The target is a Cyanovirin-N domain-containing protein from leotiomyceta.

Target sequence: MQPPNMSFRQSASNIRVDDGHILRASIKNDDGDWVDSEIDLNTFIGNNNGRFEWGGENYSHSAEDISFRMEGENEETPVLRARLRDVDGNPHDADINLDERVGNDNGNFVFGEH

Starting minibinder sequence: SERRARRRARLQKKLRLLRGARERLARNYAKYQAAVAENQAGLAAVPPGSEGAQKKQYRLDIAQASLSSSLGNSIRKTPQINRQIAEVQRKLAE

Folding the sequences together gives this model.
């Protein structure tokens, strides 16, 4: 039985991606205090032939026009977008929902592989 | 107590995540090693100087750059991860 996926969105504010790969926010710890936290997305997101890849690395090294926005009807989905170069050097529009695998562990961003 | 139980659960989760990160570094490195070998074989199978050779050389160059970056990540991060694992293990033993 997989544990429930814990969304960081509901416990975070001022969410942004700096320098094209550093996710930053003020996130709530278990004591209810807001703490500034960051995690380097390059350590667990890669570029697989023009598509974002969970569990890869260094997507920003082969990306252009990296952007981050809260999207969806209620602006609830933290979406990272970029033009990722494929193995032939051609860029592809790509996006990834960070809420799928990024969580909050007592005020620290974490990457969950399951 | 409930507070102590939550602390231990967080430490156990952190330990699993750290071990996963270490495994991910190794898996990515192995993936790029395989990609380099595949592209080296592909380049050797086409006439030198051909358009096919140029395309294969570009793919090999990308694979080699990815391998180099992955090795650098492993060299920098594996000792850090191992230290963090040891610290968490000490806290769990208390």
């Amino acid at each position: 039985m997989q544990p429930p996926n814990m969304s960081f969105r509901q416990s975070a504010s001022n969410i942004r991606v700096d320098d094209g790969h550093i996710l930053r926010a003020s996130i709530k710890n278990d004591d209810g205090d807001w703490v500034d936290s960051e995690i380097d997305l390059n350590t667990f997101i890669g570029n697989n032939n023009g598509r974002f890849e969970w569990g890869g690395e260094n997507y920003s090294h082969s990306a252009e026009d990296i952007s981050f926005r809260m999207e969806g009807e209620n602006e609830e989905t933290p979406v990272l977008r970029a033009r990722l170069r494929d193995v032939d050097g051609n860029p592809h529009d790509a996006d990834i929902n960070l809420d799928e695998r990024v969580g909050n562990d007592n005020g620290n961003f974490v990457f969950g592989e399951h | 107590s409930e507070r102590r139980a939550r602390r231990r659960a967080r430490l156990q989760k952190k330990l699993r995540l750290l071990r996963g990160a270490r495994e991910r570094l190794a898996r990515n490195y192995a993936k790029y090693q395989a990609a380099v070998a595949e592209n080296q074989a592909g380049l050797a199978a086409v006439p030198p100087g051909s358009e096919g050779a140029q395309k294969k050389q570009y793919r090999l160059d990308i694979a080699q750059a990815s391998l180099s970056s992955s090795l650098g990540n492993s060299i920098r991060k594996t000792p850090q991860i191992n230290r963090q694992i040891a610290e968490v293990q000490r806290k769990l033993a208390e």

Every structure and outcome here is a computed prediction, and none comes from a measurement.

## Design 1

Q: What does S69Q, in the binder's second helix, do to the starting sequence?

A: The modelled interaction gets weaker. S69 only grazes the target's N58 and H61, and with glutamine the binder has no reliably predicted placement. The longer side chain may not fit there. The start remains the parent sequence, the best so far and the basis for the next design.

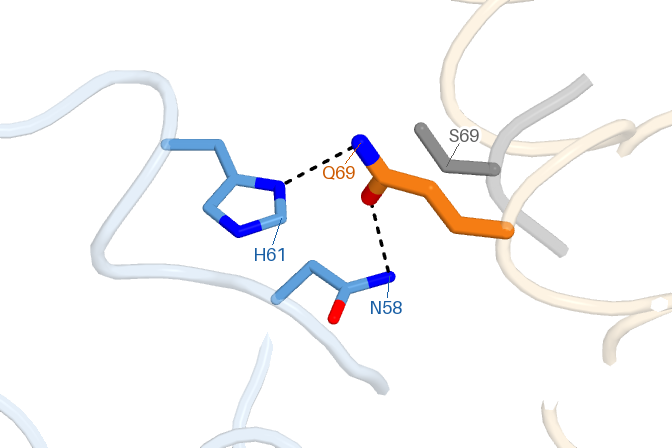
S69Q beside target N58 and H61, with the old side chain gray, the new one orange and target residues blue. Only one of the repeated predictions is pictured each time, with dashes for its possible hydrogen bonds; only those that persist from model to model count as bonds in the text.

## Design 2

Q: How does the binder fare with R24Y/R59K, one substitution in each helix?

A: The modelled interaction is much weaker and the pose uncertain, so both arginines stay. R24 hydrogen-bonds to the backbone of target T43 and lies against F44, G55 and F111. Binder R59 rests on target V87 and forms a salt bridge with D88. Tyrosine loses arginine's charge and flexibility, whereas lysine keeps both, so R24Y is plausibly the costlier change.

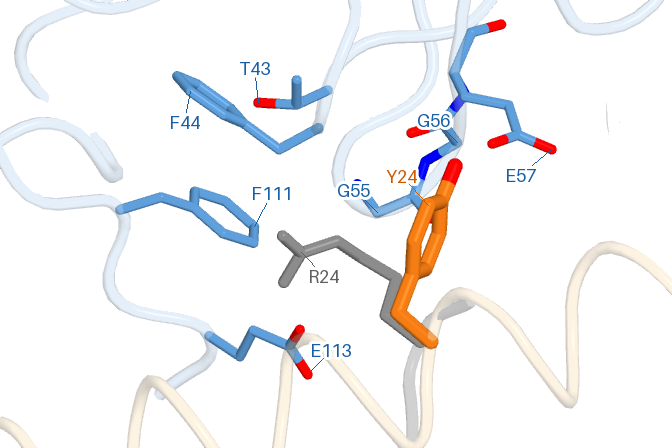
R24Y laid onto the parent pose, with target T43, F44, G55 and F111.

## Design 3

Q: Does K13R, exchanging one positive residue for another in helix 1, matter?

A: Yes, the modelled interaction gets much stronger. K13 has no lasting contact with the target, but R13 lies against target D105 and forms a salt bridge with it. Arginine's longer reach and broad charged tip probably suit this carboxylate better. K13R enters the parent sequence.

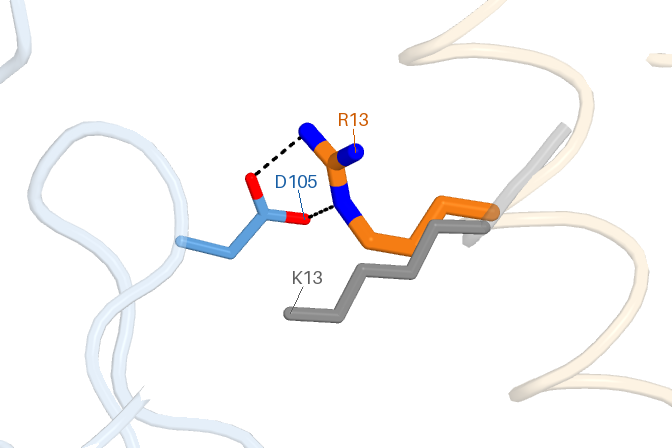
K13R with target D105.

## Design 4

Q: What follows from R13Y/Y32N in helix 1 together with Y58V in helix 2?

A: The result is a weaker modelled interaction, and none is kept. Binder position 13 trades its salt bridge to target D105 for contact with P4. Y32 rests on target E57, which asparagine hardly reaches. Y58 covers target V87, D88 and G89, while valine only brushes D88. Lost charge pairing and lost ring surface could both contribute.

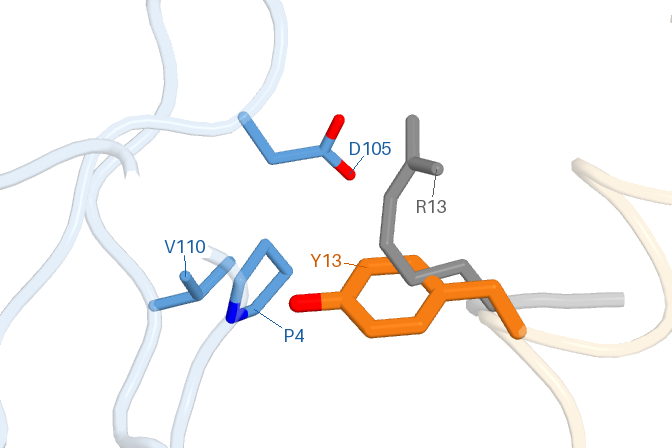
R13Y with target P4, D105 and V110.

## Design 5

Q: What happens when N73S shortens a polar side chain in helix 2?

A: The modelled interaction becomes far weaker, with no dependable pose. N73 hydrogen-bonds to target E57, and serine is probably too short to do the same. As the only substitution here, it shows that this position matters in its own right. N73 stays.

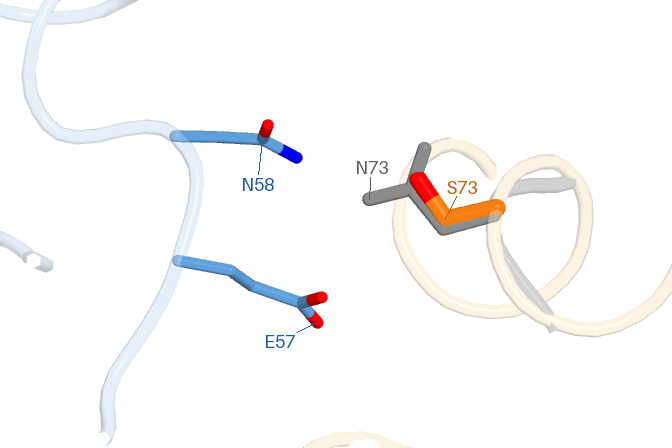
N73S laid onto the parent pose, with target E57 and N58.

## Design 6

Q: And R13N/N73K, which removes a positive charge from helix 1 and adds one to helix 2?

A: This makes the modelled interaction much weaker, and it is dropped. The binder cannot be placed with confidence, so the new contacts are unknown. Asparagine cannot keep the salt bridge to target D105. Lysine complements target E57 in charge, but may be too long for the space N73 occupies.

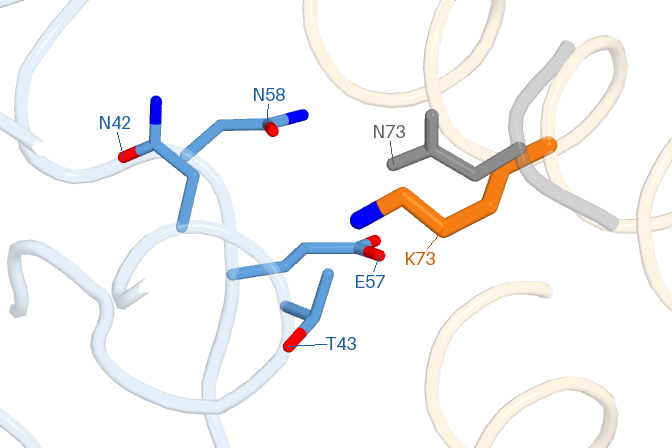
N73K laid onto the parent pose, with target N42, T43, E57 and N58.

## Design 7

Q: What is the effect of G20F/K77R, in helices 1 and 2 respectively?

A: The modelled interaction gets stronger, and both join the parent sequence. G20 scarcely meets target E113, whereas phenylalanine settles against it. Likewise, R77 rests on target T43, which lysine only skims. The larger side chains appear to fill gaps at the interface, though their shares of the gain cannot be separated.

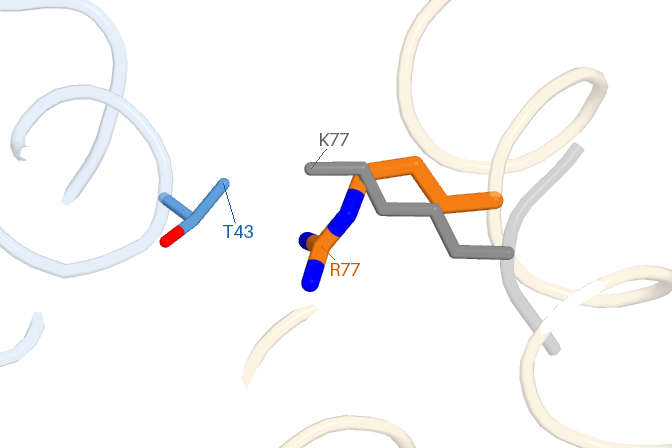
K77R with target T43.

## Design 8

Q: How does L17Q in helix 1 work out alongside S66D/R77M in helix 2?

A: A much weaker modelled interaction results, and the parent sequence stands. The contacts do not explain it: binder position 17 still meets target V110, position 77 still meets target T43, and position 66 has no stable partner either way. Adding an acid and removing an arginine may be unfavorable near such an acidic target surface.

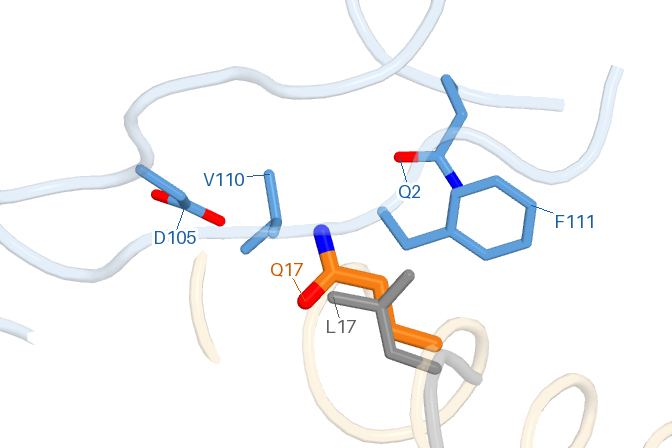
L17Q with target Q2, D105, V110 and F111.

## Design 9

Q: What does G52E, in helix 2, do on its own?

A: The modelled interaction stays about the same. Neither glycine nor glutamate makes a persistent target contact here, which probably explains why the added charge is tolerated. The substitution is not adopted from this design.

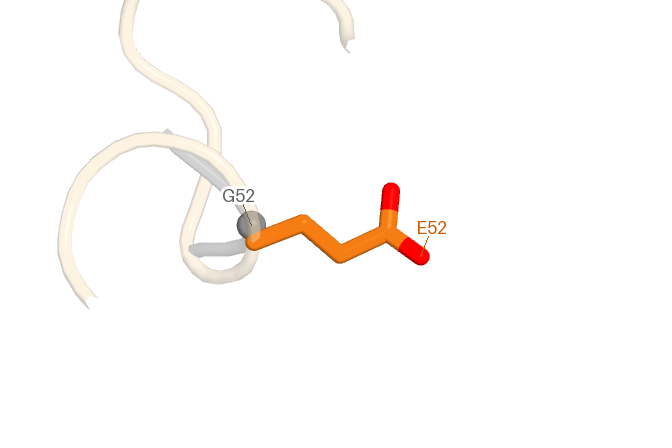
G52E, with no target residue close enough to be drawn.

## Design 10

Q: What if R10E reverses a charge in helix 1?

A: There is little change in the modelled interaction. R10's salt bridge to target D30 disappears, and the glutamate sits near the similarly charged target D105. However, it also lies against target N106 and hydrogen-bonds to it, which may offset those costs. The parent sequence keeps R10.

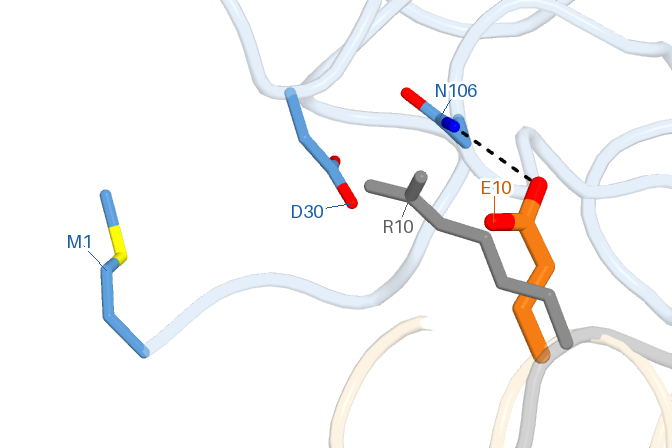
R10E with target M1, D30 and N106.

## Design 11

Q: How does A9L/R10H/F20N, all in helix 1, compare with the parent sequence?

A: The modelled interaction is about level, and nothing is carried forward. Binder position 9 has no steady partner before or after. H10 gives up the salt bridge to target D30 and only brushes D105, while N20 hardly reaches target E113. This suggests that neither R10's salt bridge nor F20's ring is essential.

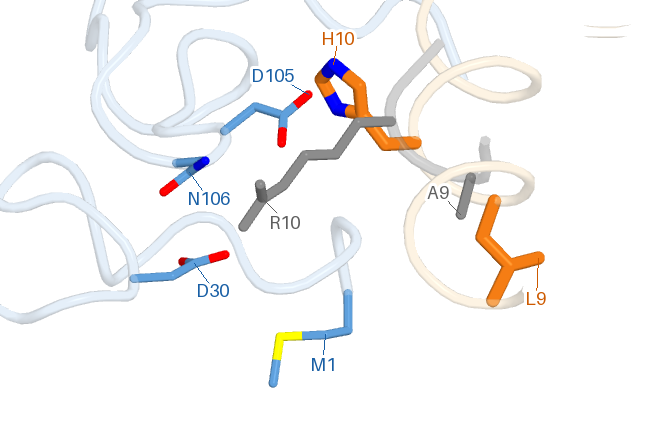
R10H and A9L with target M1, D30, D105 and N106.

## Design 12

Q: What comes of R24Y/N73W, placing an aromatic residue in each helix?

A: The modelled interaction gets far weaker, no trustworthy pose emerges, and both are discarded. In the parent sequence, R24 now pairs with target E113 besides its earlier contacts, and N73 hydrogen-bonds to target E57 and N58. Bulky rings probably cannot reproduce these polar arrangements.

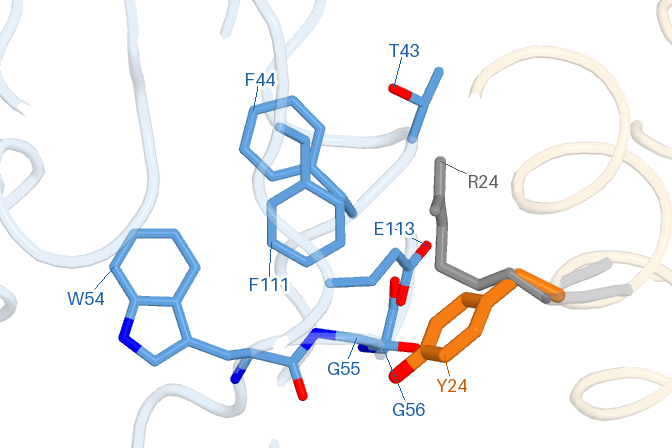
R24Y laid onto the parent pose, with target T43, F44, G55, F111 and E113.

## Design 13

Q: How does histidine serve in helix 2, as N73H?

A: It leaves the modelled interaction much weaker. Histidine keeps a hydrogen bond to target E57 and gains contact with T43, but loses the bond to N58. Since the smaller serine also fares badly, the site seems to need asparagine's particular size and amide geometry. N73 is retained.

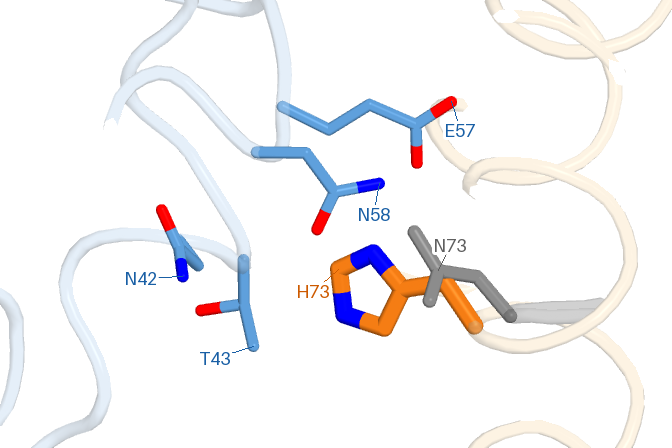
N73H with target N42, T43, E57 and N58.

## Design 14

Q: What happens with L17R in helix 1 plus G52E/K56F in helix 2?

A: The modelled interaction grows stronger, and all three pass into the parent sequence. R17 preserves leucine's contact with target V110 and also reaches D105, forming a salt bridge. Binder positions 52 and 56 have no stable target contacts before or after. L17R is therefore the likeliest contributor, especially as G52E alone changes little, but it is not tested separately.

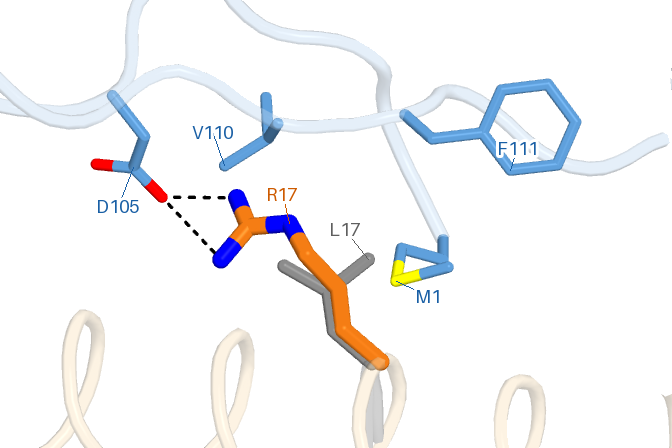
L17R with target M1, D105, V110 and F111.

## Design 15

Q: Where does L25R/S69N, in helices 1 and 2 respectively, leave the binder?

A: Its modelled interaction is much weaker, so neither is kept. R25 gains a salt bridge to target E57, which leucine only grazes, and N69 touches target N58 and H61 as lightly as serine does. Elsewhere, binder F20 gains contact with target H114, but binder N73 loses its hydrogen bond to target E57, and binder R27 its salt bridge to target E113. The new arginine may compete with N73 for the same carboxylate.

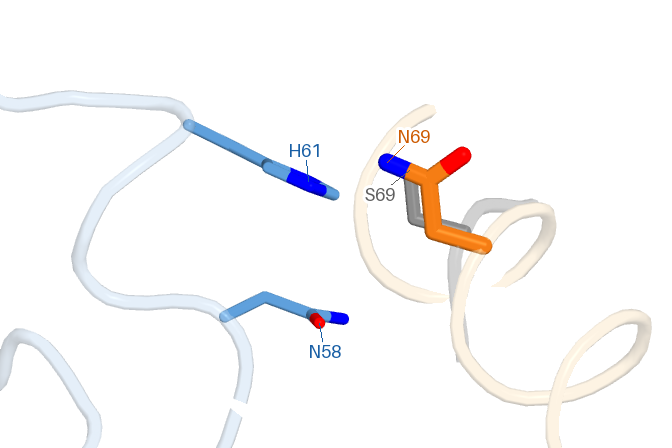
S69N with target N58 and H61.

## Design 16

Q: What about the neighboring helix 1 substitutions R27L/N28G?

A: Together they make the modelled interaction far weaker and the placement unreliable, so the parent sequence is unchanged. Leucine cannot replace R27's salt bridge to target E113. Glycine removes the side chain with which N28 hydrogen-bonds to the backbone of target G55 and lies along G56 and E57. It may also loosen the helix.

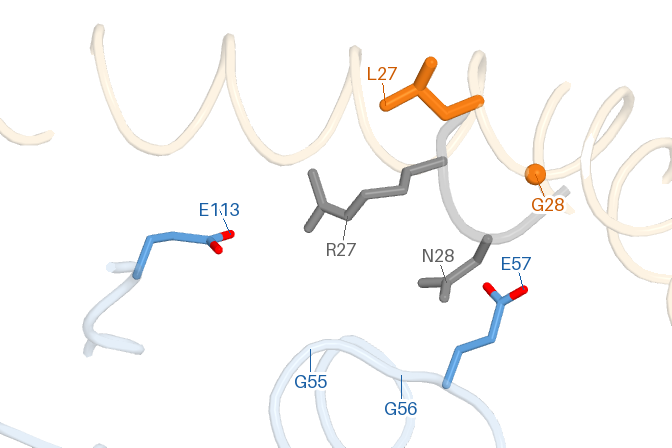
N28G and R27L laid onto the parent pose, with target G55, G56, E57 and E113.

## Design 17

Q: How does R13F/Y58A turn out, adding a ring to helix 1 and removing one from helix 2?

A: The modelled interaction gets weaker, and the pair is set aside. F13 lies against target Q2 instead of pairing with D105, and A58 loses tyrosine's contacts with target V87, D88 and G89. Binder R17 also stops resting against target D105, and binder R27 loses its salt bridge to target E113, so the cost may be spread across the interface.

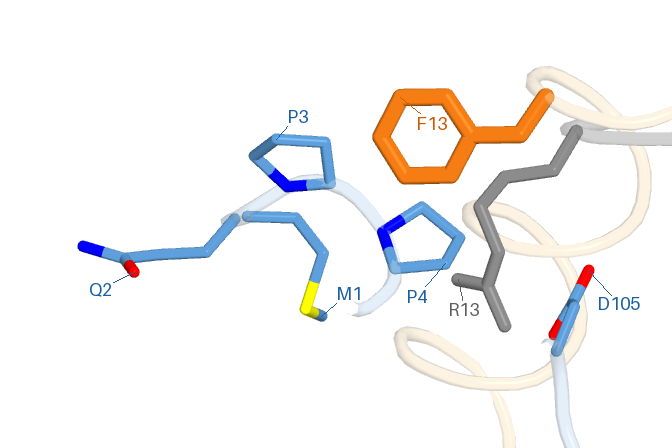
R13F with target M1, Q2, P3, P4 and D105.

## Design 18

Q: What does R24V/K31Y do in helix 1?

A: The modelled interaction comes out much weaker, with no settled pose, and neither substitution stays. Valine's short, nonpolar side chain cannot supply R24's bonds to target T43 and E113, and tyrosine cannot keep K31's salt bridge to target E53. Every design replacing R24 fares badly, although each also carries another substitution.

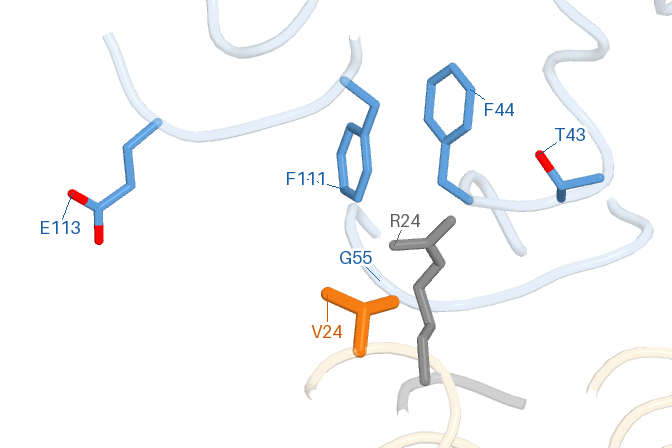
R24V with target T43, F44, G55, F111 and E113.

## Design 19

Q: What results from N28Q in helix 1 combined with R59N/S70R in helix 2?

A: The modelled interaction is far weaker and the binder's position uncertain, so none is adopted. Glutamine may misplace the amide that N28 offers to the backbone of target G55, and R59N removes the charge paired with target D88. S70 hydrogen-bonds to target E57, where a much larger arginine could crowd the loop.

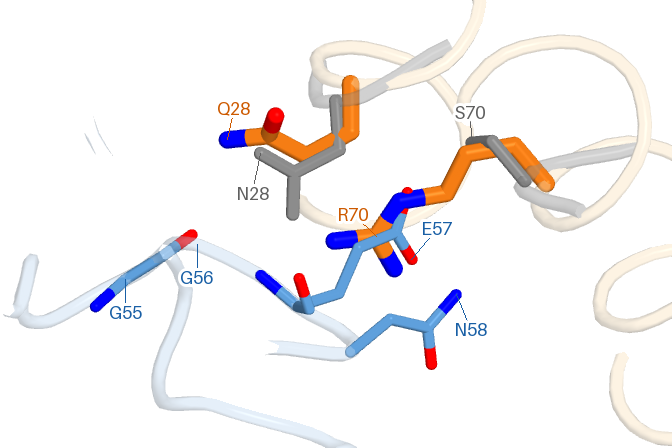
N28Q and S70R laid onto the parent pose, with target G55, G56, E57 and N58.

## The overall best

Design 14 ranks highest, with a much stronger modelled interaction than the start. It carries K13R/L17R/G20F/G52E/K56F/K77R.

Final sequence: SERRARRRARLQRKLRRLRFARERLARNYAKYQAAVAENQAGLAAVPPGSEEAQKFQYRLDIAQASLSSSLGNSIRRTPQINRQIAEVQRKLAE

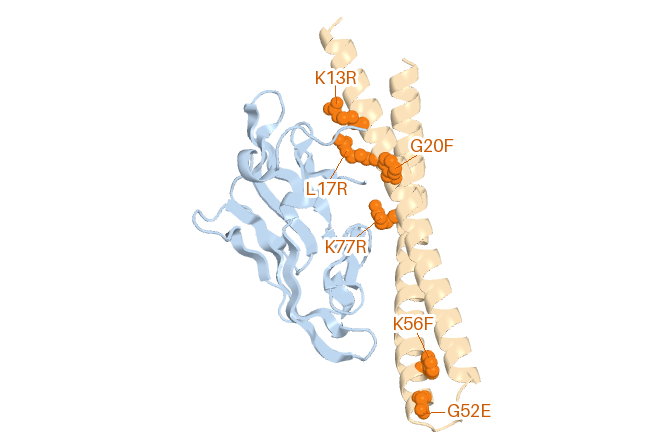
The final complex, with the target pale blue, the binder pale orange and side chains that differ from the start as orange spheres.

## What this target wants

The predictions favor long, positive side chains facing the target's acidic residues. Binder R13 and R17 pair with target D105, with the clearest evidence for arginine over lysine at position 13. Binder R24 and R27 pair with target E113, K31 with target E53, and R59 with target D88. R24 also bonds to the backbone of target T43 and lies against F44 and F111.

Along the target loop from G55 to N58, they favor compact hydrogen-bonding residues: binder N28, S70 and especially N73, where neither serine nor histidine is an adequate replacement. Larger side chains supply surface contact, with binder Y32 on target E57, Y58 across target V87 to G89, and R77 on target T43, though support for these comes from combined substitutions. Binder positions 9, 10, 20 and 52 appear more tolerant.

The predictions argue against replacing the binder's R13, R24 or N73, shrinking Y58, or enlarging S69. Positive charge is not favored everywhere: the designs that add it at binder positions 25, 70 or 73, around target E57, all have much weaker modelled interactions, possibly because they disturb the hydrogen bonds already there.